The starting design is a 72-residue helical minibinder directed at profilin, an actin-binding protein, from Anura.

Target sequence: MSGWNGYVDSLTCDKVQEACICGYKGTPSVWACTAGGTFNNITASEISALVSDNREKLFVNGLTLAGMRCSVLRDEFAVADNQVMDLRTKNPNGPTFNISICKTEQALVIVMGKAEVHGGCLNKKVFDMGKYLRCSGY

Starting design: SSEEEEEEEKEYHLEFLGKLAKNVAKDFTPEQRKIVTAMYREMKKNPKNATEEQMKSFFKLLIKYMKENAAQ

Predicted complex (target, then binder):
Amino acid sequence: MSGWNGYVDSLTCDKVQEACICGYKGTPSVWACTAGGTFNNITASEISALVSDNREKLFVNGLTLAGMRCSVLRDEFAVADNQVMDLRTKNPNGPTFNISICKTEQALVIVMGKAEVHGGCLNKKVFDMGKYLRCSGY
Amino acid sequence: SSEEEEEEEKEYHLEFLGKLAKNVAKDFTPEQRKIVTAMYREMKKNPKNATEEQMKSFFKLLIKYMKENAAQ
């Protein structure tokens, strides 16, 4: 979906190193992602896990995105009008990054911050994009 | 103050929409870009008077043009 690249680019900035938009209905797939980033490698299985019904299992076991292990810090996917989840990558030997994900009717919007970027900034960015996407039927 | 917070929130959203429009409109026709630019400038003239409905309508227009260009 070449039309989504501009939306992904708008999420990338001096505080956001990677972004992507994924479809989670039917066969999950990445619609667009930051060029040269790791999110292009997100699998359908990983997307299905993000929207799975057993939310507590995500807190207990964590999850992966493009093979990167993440812990769940906050999950508001079930909260009407707030459908955002916050994650942090795990790396015993290097930097970790915050990730925020917004769920809309058709899509997941995912952003990963640069080192030391607080999750609140990322949360706001995906919340705003999600709000506009929902009003447009996505 | 809630007036200052509300005004700051509107300015933040307009900055977000402006950046978004710049990134998506590079693939629009000249006519589509003219319409998008005019609509954004109208909101920017008086940011505290910009409404949520105007901002939502602007985003919907970006989506509409994205779809039209993809269908060609």

The binder lays its first and third helices against the helices at the two ends of the target sequence. Binder Phe16, Leu17, Leu20, Phe59 and Ile63 cover a largely hydrophobic surface that includes target Trp4, Tyr7, Met129 and Tyr132. Binder Glu9 and Glu52 form salt bridges with target Lys124 and Lys131, respectively.

All structures and binding changes described here are computational predictions, not experimental observations. Each design edits the best binder so far, called the baseline, and is compared with it.

## Design 1: K60Y and K67W

In binder helix 3, Lys60 rests against target Cys135 and Ser136, while Lys67 grazes target Tyr138. With both made aromatic, the interface is predicted to bind far worse. No reliable pose emerges. The bulky rings may be hard to accommodate, but their effects cannot be separated.

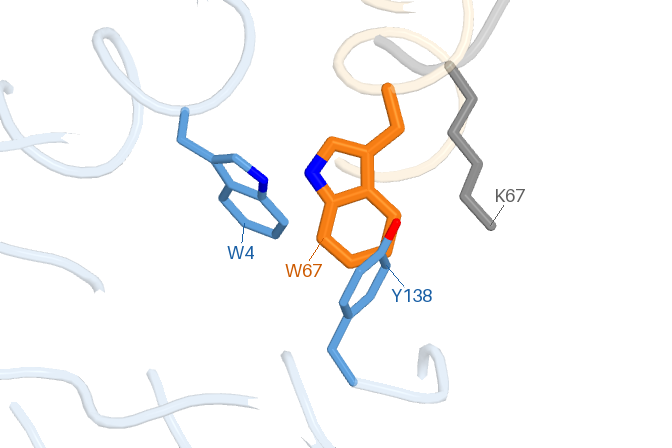
K67W near target Trp4 and Tyr138, with the variant laid onto the earlier pose, the old side chain gray, the new one orange and target residues blue. Only one of the repeated predictions is pictured each time, with dashes for its possible hydrogen bonds; the discussion ignores those that don't recur across predictions.

## Design 2: L62P

Leu62, in binder helix 3, makes only marginal contact with target Tyr7. There is reason to expect that L62P makes binding neither stronger nor weaker. Proline keeps that contact, although binder Met55 loses target Tyr132. Proline usually strains a helix, and the contacts do not explain its tolerance here. The edit is not kept.

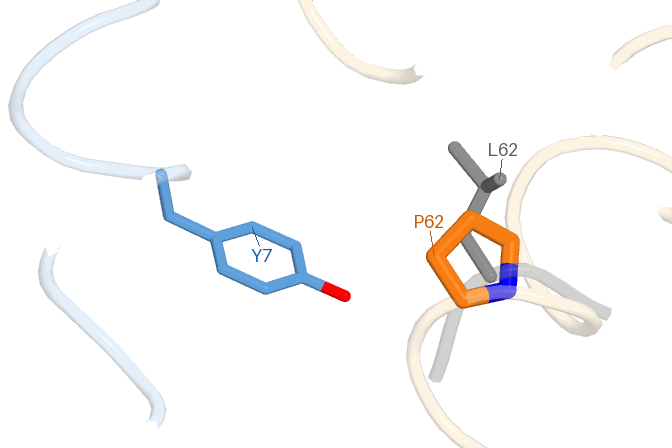
L62P beside target Tyr7.

## Design 3: E7L and K67E

Glu7, in binder helix 1, has no steady target contact, and Lys67 just reaches target Tyr138. All told, the variant is predicted to bind more strongly, and both edits enter the baseline. Glu67 packs against and hydrogen-bonds to Tyr138, and binder Asn23 gains a hydrogen bond to target Ser10. A carboxylate suits a tyrosine hydroxyl, which may explain the gain, but neither edit is tested alone.

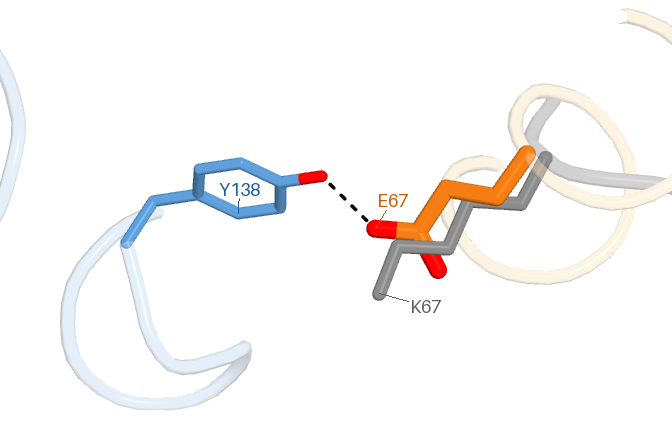
K67E beside target Tyr138.

## Design 4: V24M

Val24, in binder helix 1, sits against target Gly3 and Gly6. With V24M, predicted binding is down against the baseline. The binder adopts a different pose, with Met24 on target Tyr132. The close approach to the glycines probably leaves too little room for a longer side chain.

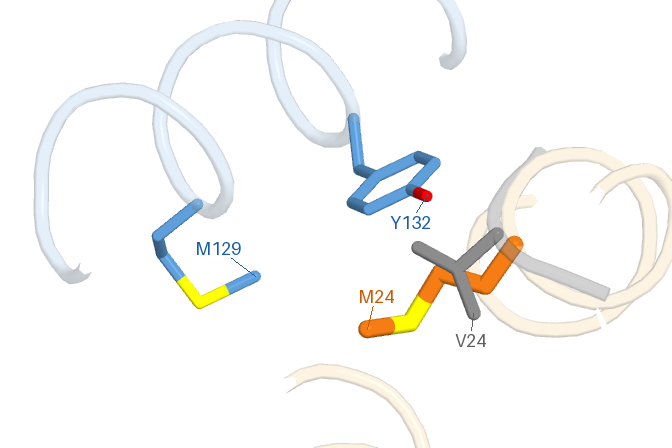
V24M with target Met129 and Tyr132, the old binder laid onto the new pose.

## Design 5: L17A and N23D

In binder helix 1, Leu17 lies against target Tyr132, and Asn23 hydrogen-bonds to target Ser10 and the Gly6 backbone. For this variant, the modelled interface binds far worse. Ala17 has no steady contact, while Asp23 touches target Gly6 and Asp9 and bonds to the Ser10 backbone. Binder Phe59 also loses target Tyr7, Leu133 and Ser136. Lost hydrophobic packing and neighboring negative charges could both contribute.

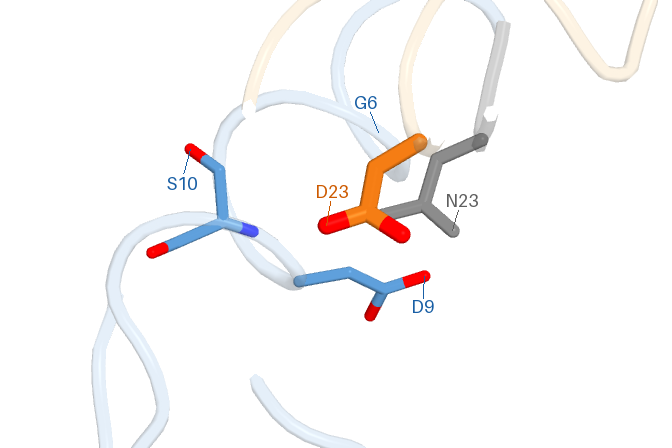
N23D among target Gly6, Asp9 and Ser10.

## Design 6: N23R and M66Y

Binder Asn23 bonds to target Gly6 and Ser10, and Met66, in helix 3, covers target Gly3 and Trp4. Together, N23R and M66Y are expected to make binding much weaker. The complex cannot be placed with confidence. Either larger side chain might crowd the target's first helix.

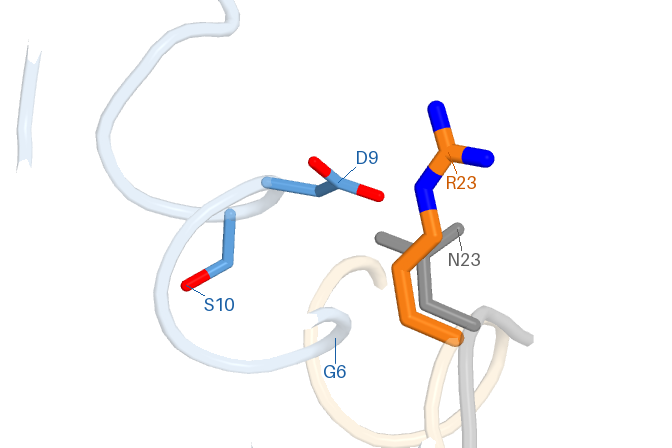
N23R with target Gly6, Asp9 and Ser10.

## Design 7: K60L

This edit replaces only binder Lys60, which lies across target Cys135 and Ser136. Overall, the K60L variant is computed to bind far more weakly. Leu60 retains Ser136 but loses Cys135. The site may prefer a long, flexible chain with a charged tip, although so small a contact change does not fully explain the drop.

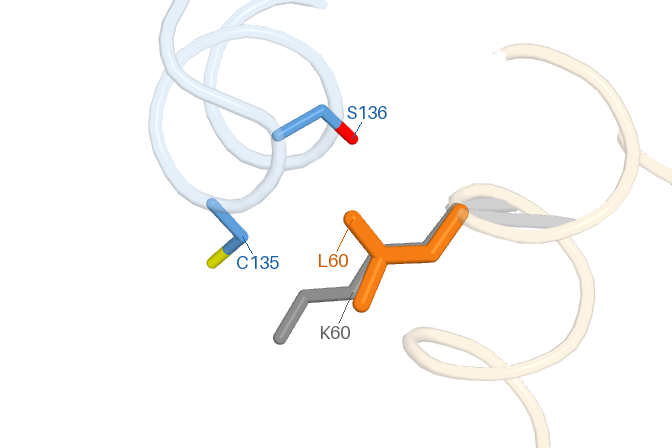
K60L beside target Cys135 and Ser136.

## Design 8: H13R and M66K

His13, in binder helix 1, contacts target Asp128 and hydrogen-bonds to target Tyr132, while binder Met66 meets target Gly3 and Trp4. With both edits, predicted binding falls far below the baseline. Arg13 keeps the hydrogen bond but approaches target Lys131, and Lys66 touches target Gly3 and Tyr7. Among other shifts, binder Tyr12 and Asn23 lose hydrogen bonds to target Asp128 and Ser10. Repulsion from Lys131 is plausible, but M66K may also contribute.

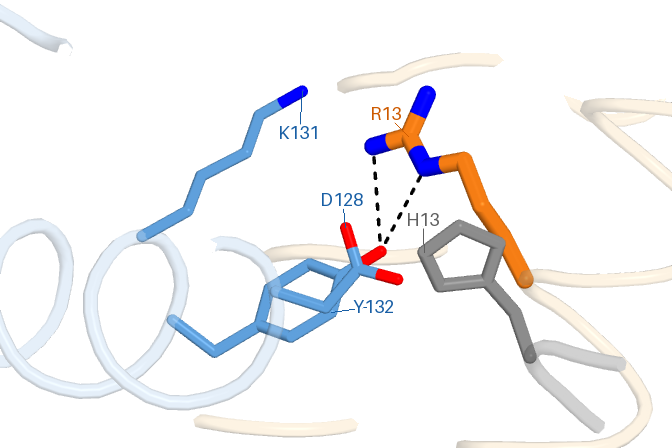
H13R among target Asp128, Lys131 and Tyr132.

## Design 9: D27L

Asp27, in binder helix 1, hydrogen-bonds to target Ser2. For the D27L variant, the interface is predicted to bind about as before. Leu27 gives up the bond and only brushes target Gly3, suggesting that this peripheral contact matters little. The baseline keeps Asp27.

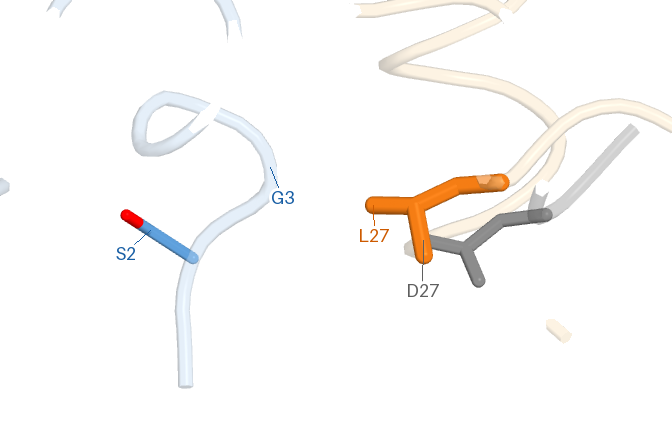
D27L near target Ser2 and Gly3.

## Design 10: L20Y and K60Y

Leu20, in binder helix 1, contacts target Tyr7 and Ser10, and binder Lys60 contacts target Cys135 and Ser136. There is reason to expect that tyrosine at both positions makes binding far weaker. No dependable pose is obtained, so crowding by either ring remains a conjecture.

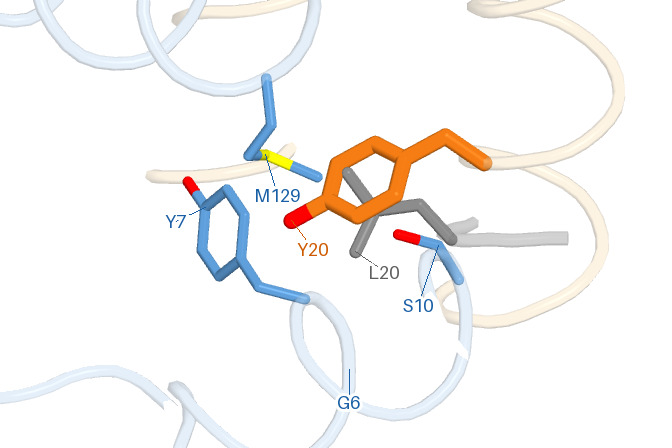
L20Y with target Gly6, Tyr7, Ser10 and Met129.

## Design 11: I63Y

Ile63, in binder helix 3, nestles against target Trp4 and Tyr138. All told, the I63Y variant is predicted to bind much more weakly. Its placement on the target is uncertain. A space bordered by these rings probably fits a compact aliphatic group better than a long, rigid tyrosine.

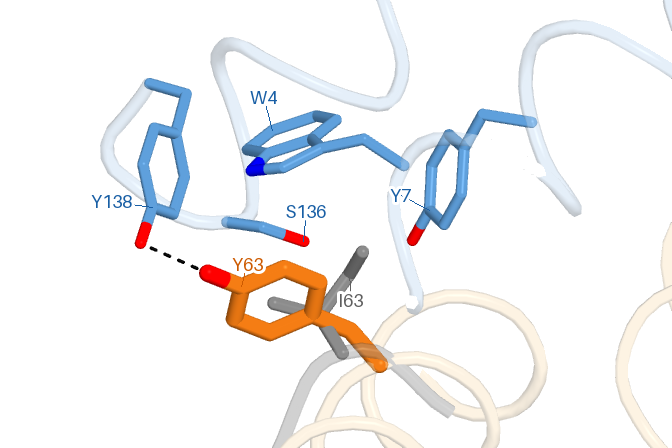
I63Y with target Trp4, Tyr7, Ser136 and Tyr138.

## Design 12: M66Q

Binder Met66 leans on target Gly3 and Trp4. With M66Q, predicted binding is up against the baseline, and the edit is carried forward. Gln66 packs against target Tyr7 and hydrogen-bonds to it. Binder Val24 and Ile63 also gain contact with Tyr7, and binder Phe59 with target Met129, while binder Phe16 loses target Ser10. Glutamine offers similar reach with a polar tip, which may seat both helices better.

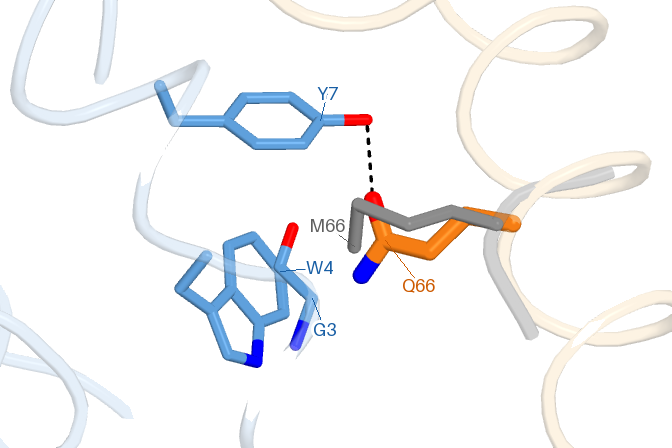
M66Q among target Gly3, Trp4 and Tyr7.

## Design 13: L20Y

Binder Leu20, packed against target Tyr7 and Ser10, is now edited alone. For the L20Y variant, the computed interface binds far worse. Tyr20 keeps Tyr7 but leaves Ser10 for target Gly3 and Gly6. The ring seems too large for leucine's place, which could also account for design 10.

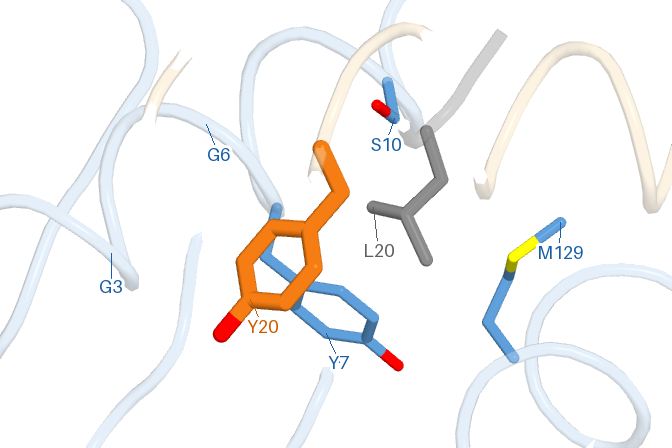
L20Y with target Gly3, Gly6, Tyr7, Ser10 and Met129.

## Design 14: A38K

Ala38 lies in binder helix 2 and has no lasting contact with the target. A38K is expected to make binding neither stronger nor weaker. Lys38 likewise finds no partner, presumably because it is too far from the interface, and is not kept.

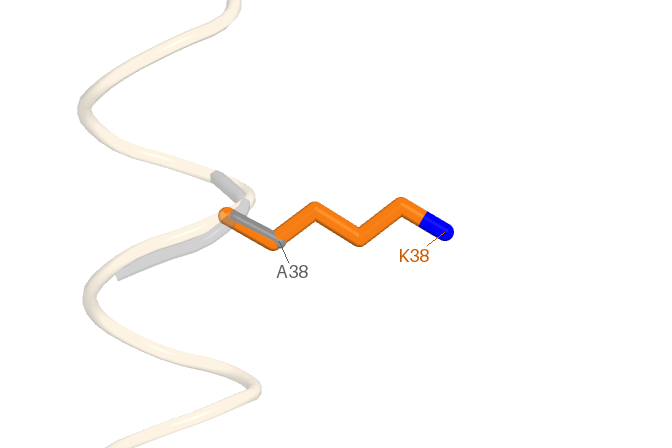
A38K, with no target residue close enough to be drawn.

## Design 15: F16D

Phe16, in binder helix 1, covers target Met129 and Tyr132. Overall, the F16D variant is predicted to bind far more weakly. Asp16 makes no steady contact, and binder Tyr12 loses its packing against target Lys124. A short, charged group is probably unable to replace the ring on this hydrophobic surface.

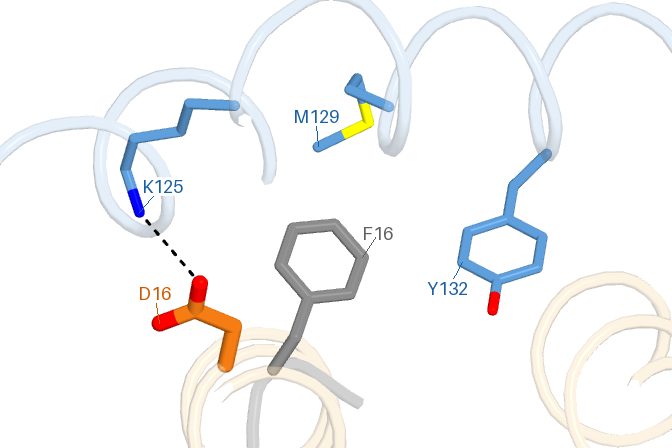
F16D near target Lys125, Met129 and Tyr132.

## Design 16: F59E

Phe59, in binder helix 3, touches target Tyr7, Met129, Tyr132, Leu133 and Ser136, bridging both target helices. With F59E, modelled binding is sharply down from the baseline. No trustworthy pose results. Glutamate likely sacrifices the ring's packing and brings a charge into a mostly nonpolar pocket, where shedding water is costly.

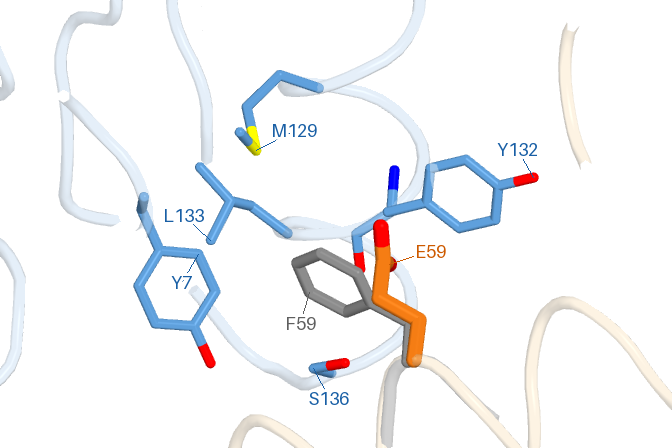
F59E laid onto the earlier pose, with target Tyr7, Met129, Tyr132, Leu133 and Ser136.

## Design 17: E9D

Glu9, in binder helix 1, forms a salt bridge with target Lys124. For the E9D variant, the interface is predicted to bind about equally well. The shorter Asp9 scarcely reaches Lys124, so the bridge appears dispensable, as solvent-exposed ion pairs often are. Glu9 stays in the baseline.

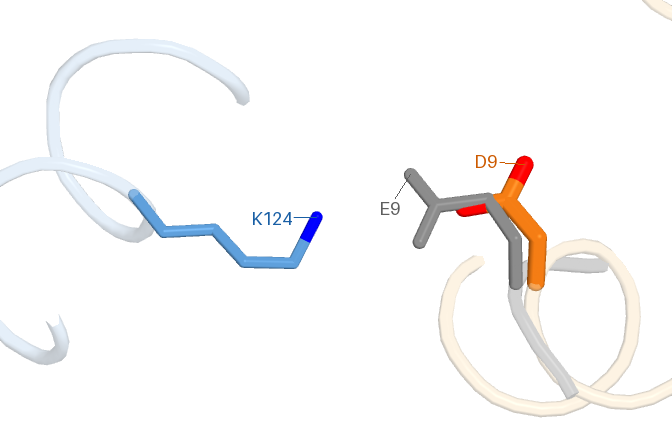
E9D beside target Lys124.

## Design 18: E52Q

Glu52, in binder helix 3, pairs with the charge of target Lys131. There is reason to expect that E52Q leaves binding essentially unchanged. Neutral Gln52 only skims Lys131, and binder Lys56 loses contact with target Tyr132. This salt bridge also seems to add little, and the edit is not kept.

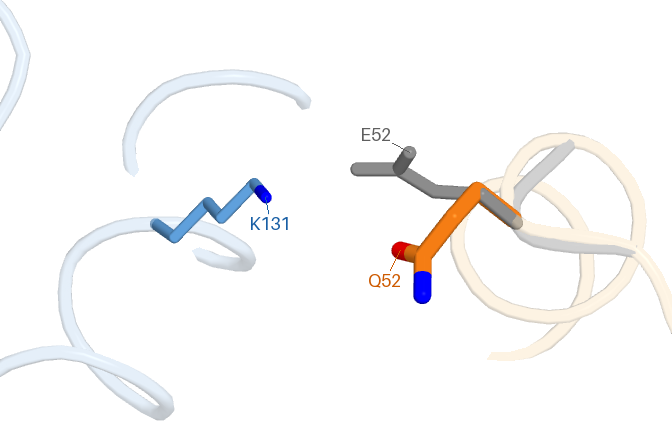
E52Q beside target Lys131.

## Design 19: M55F

Met55, in binder helix 3, rests on target Tyr132. All told, the M55F variant is predicted to bind more strongly and becomes the baseline. Phe55 has the same partner, so the contacts alone do not explain the gain. A rigid aromatic ring may fit against the tyrosine better than flexible methionine does.

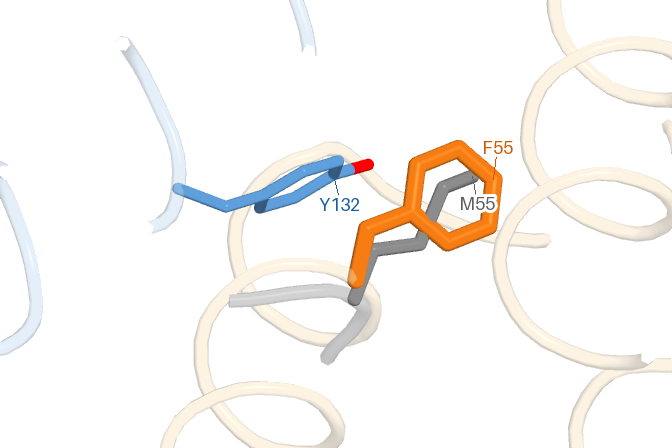
M55F beside target Tyr132.

## The final design and the target's preferences

The best design overall is design 19: SSEEEELEEKEYHLEFLGKLAKNVAKDFTPEQRKIVTAMYREMKKNPKNATEEQFKSFFKLLIKYQEENAAQ

It carries E7L, M55F, M66Q and K67E. Its interface is modelled with confidence, and it is predicted to bind far better than the starting design.

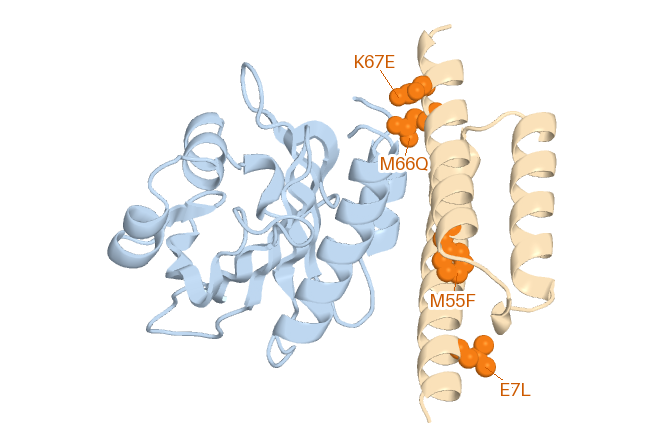
The final complex, with the target pale blue, the binder pale orange and side chains that differ from the start as orange spheres.

The predictions favor a closely fitted hydrophobic center. Binder positions 16 and 59 suit phenylalanine over target Met129 and Tyr132, and position 55 benefits from another ring against Tyr132. Along the target's first helix, aliphatic side chains of the existing size are preferred at binder Leu20, Val24 and Ile63.

Around this center, the predictions favor polar binder residues: Gln66 bonding to target Tyr7, and Lys60 lying over target Cys135 and Ser136. Binder Glu67, which bonds to target Tyr138, also appears worth keeping, as do binder His13, Leu17 and Asn23, although the evidence for these comes only from paired edits. Binder positions 9, 27, 38, 52 and 62 each tolerate the one substitution tried. The edits to avoid are those that put an acidic group at binder position 16 or 59, add bulk at 20, 24 or 63, or replace Lys60 with a hydrophobic residue.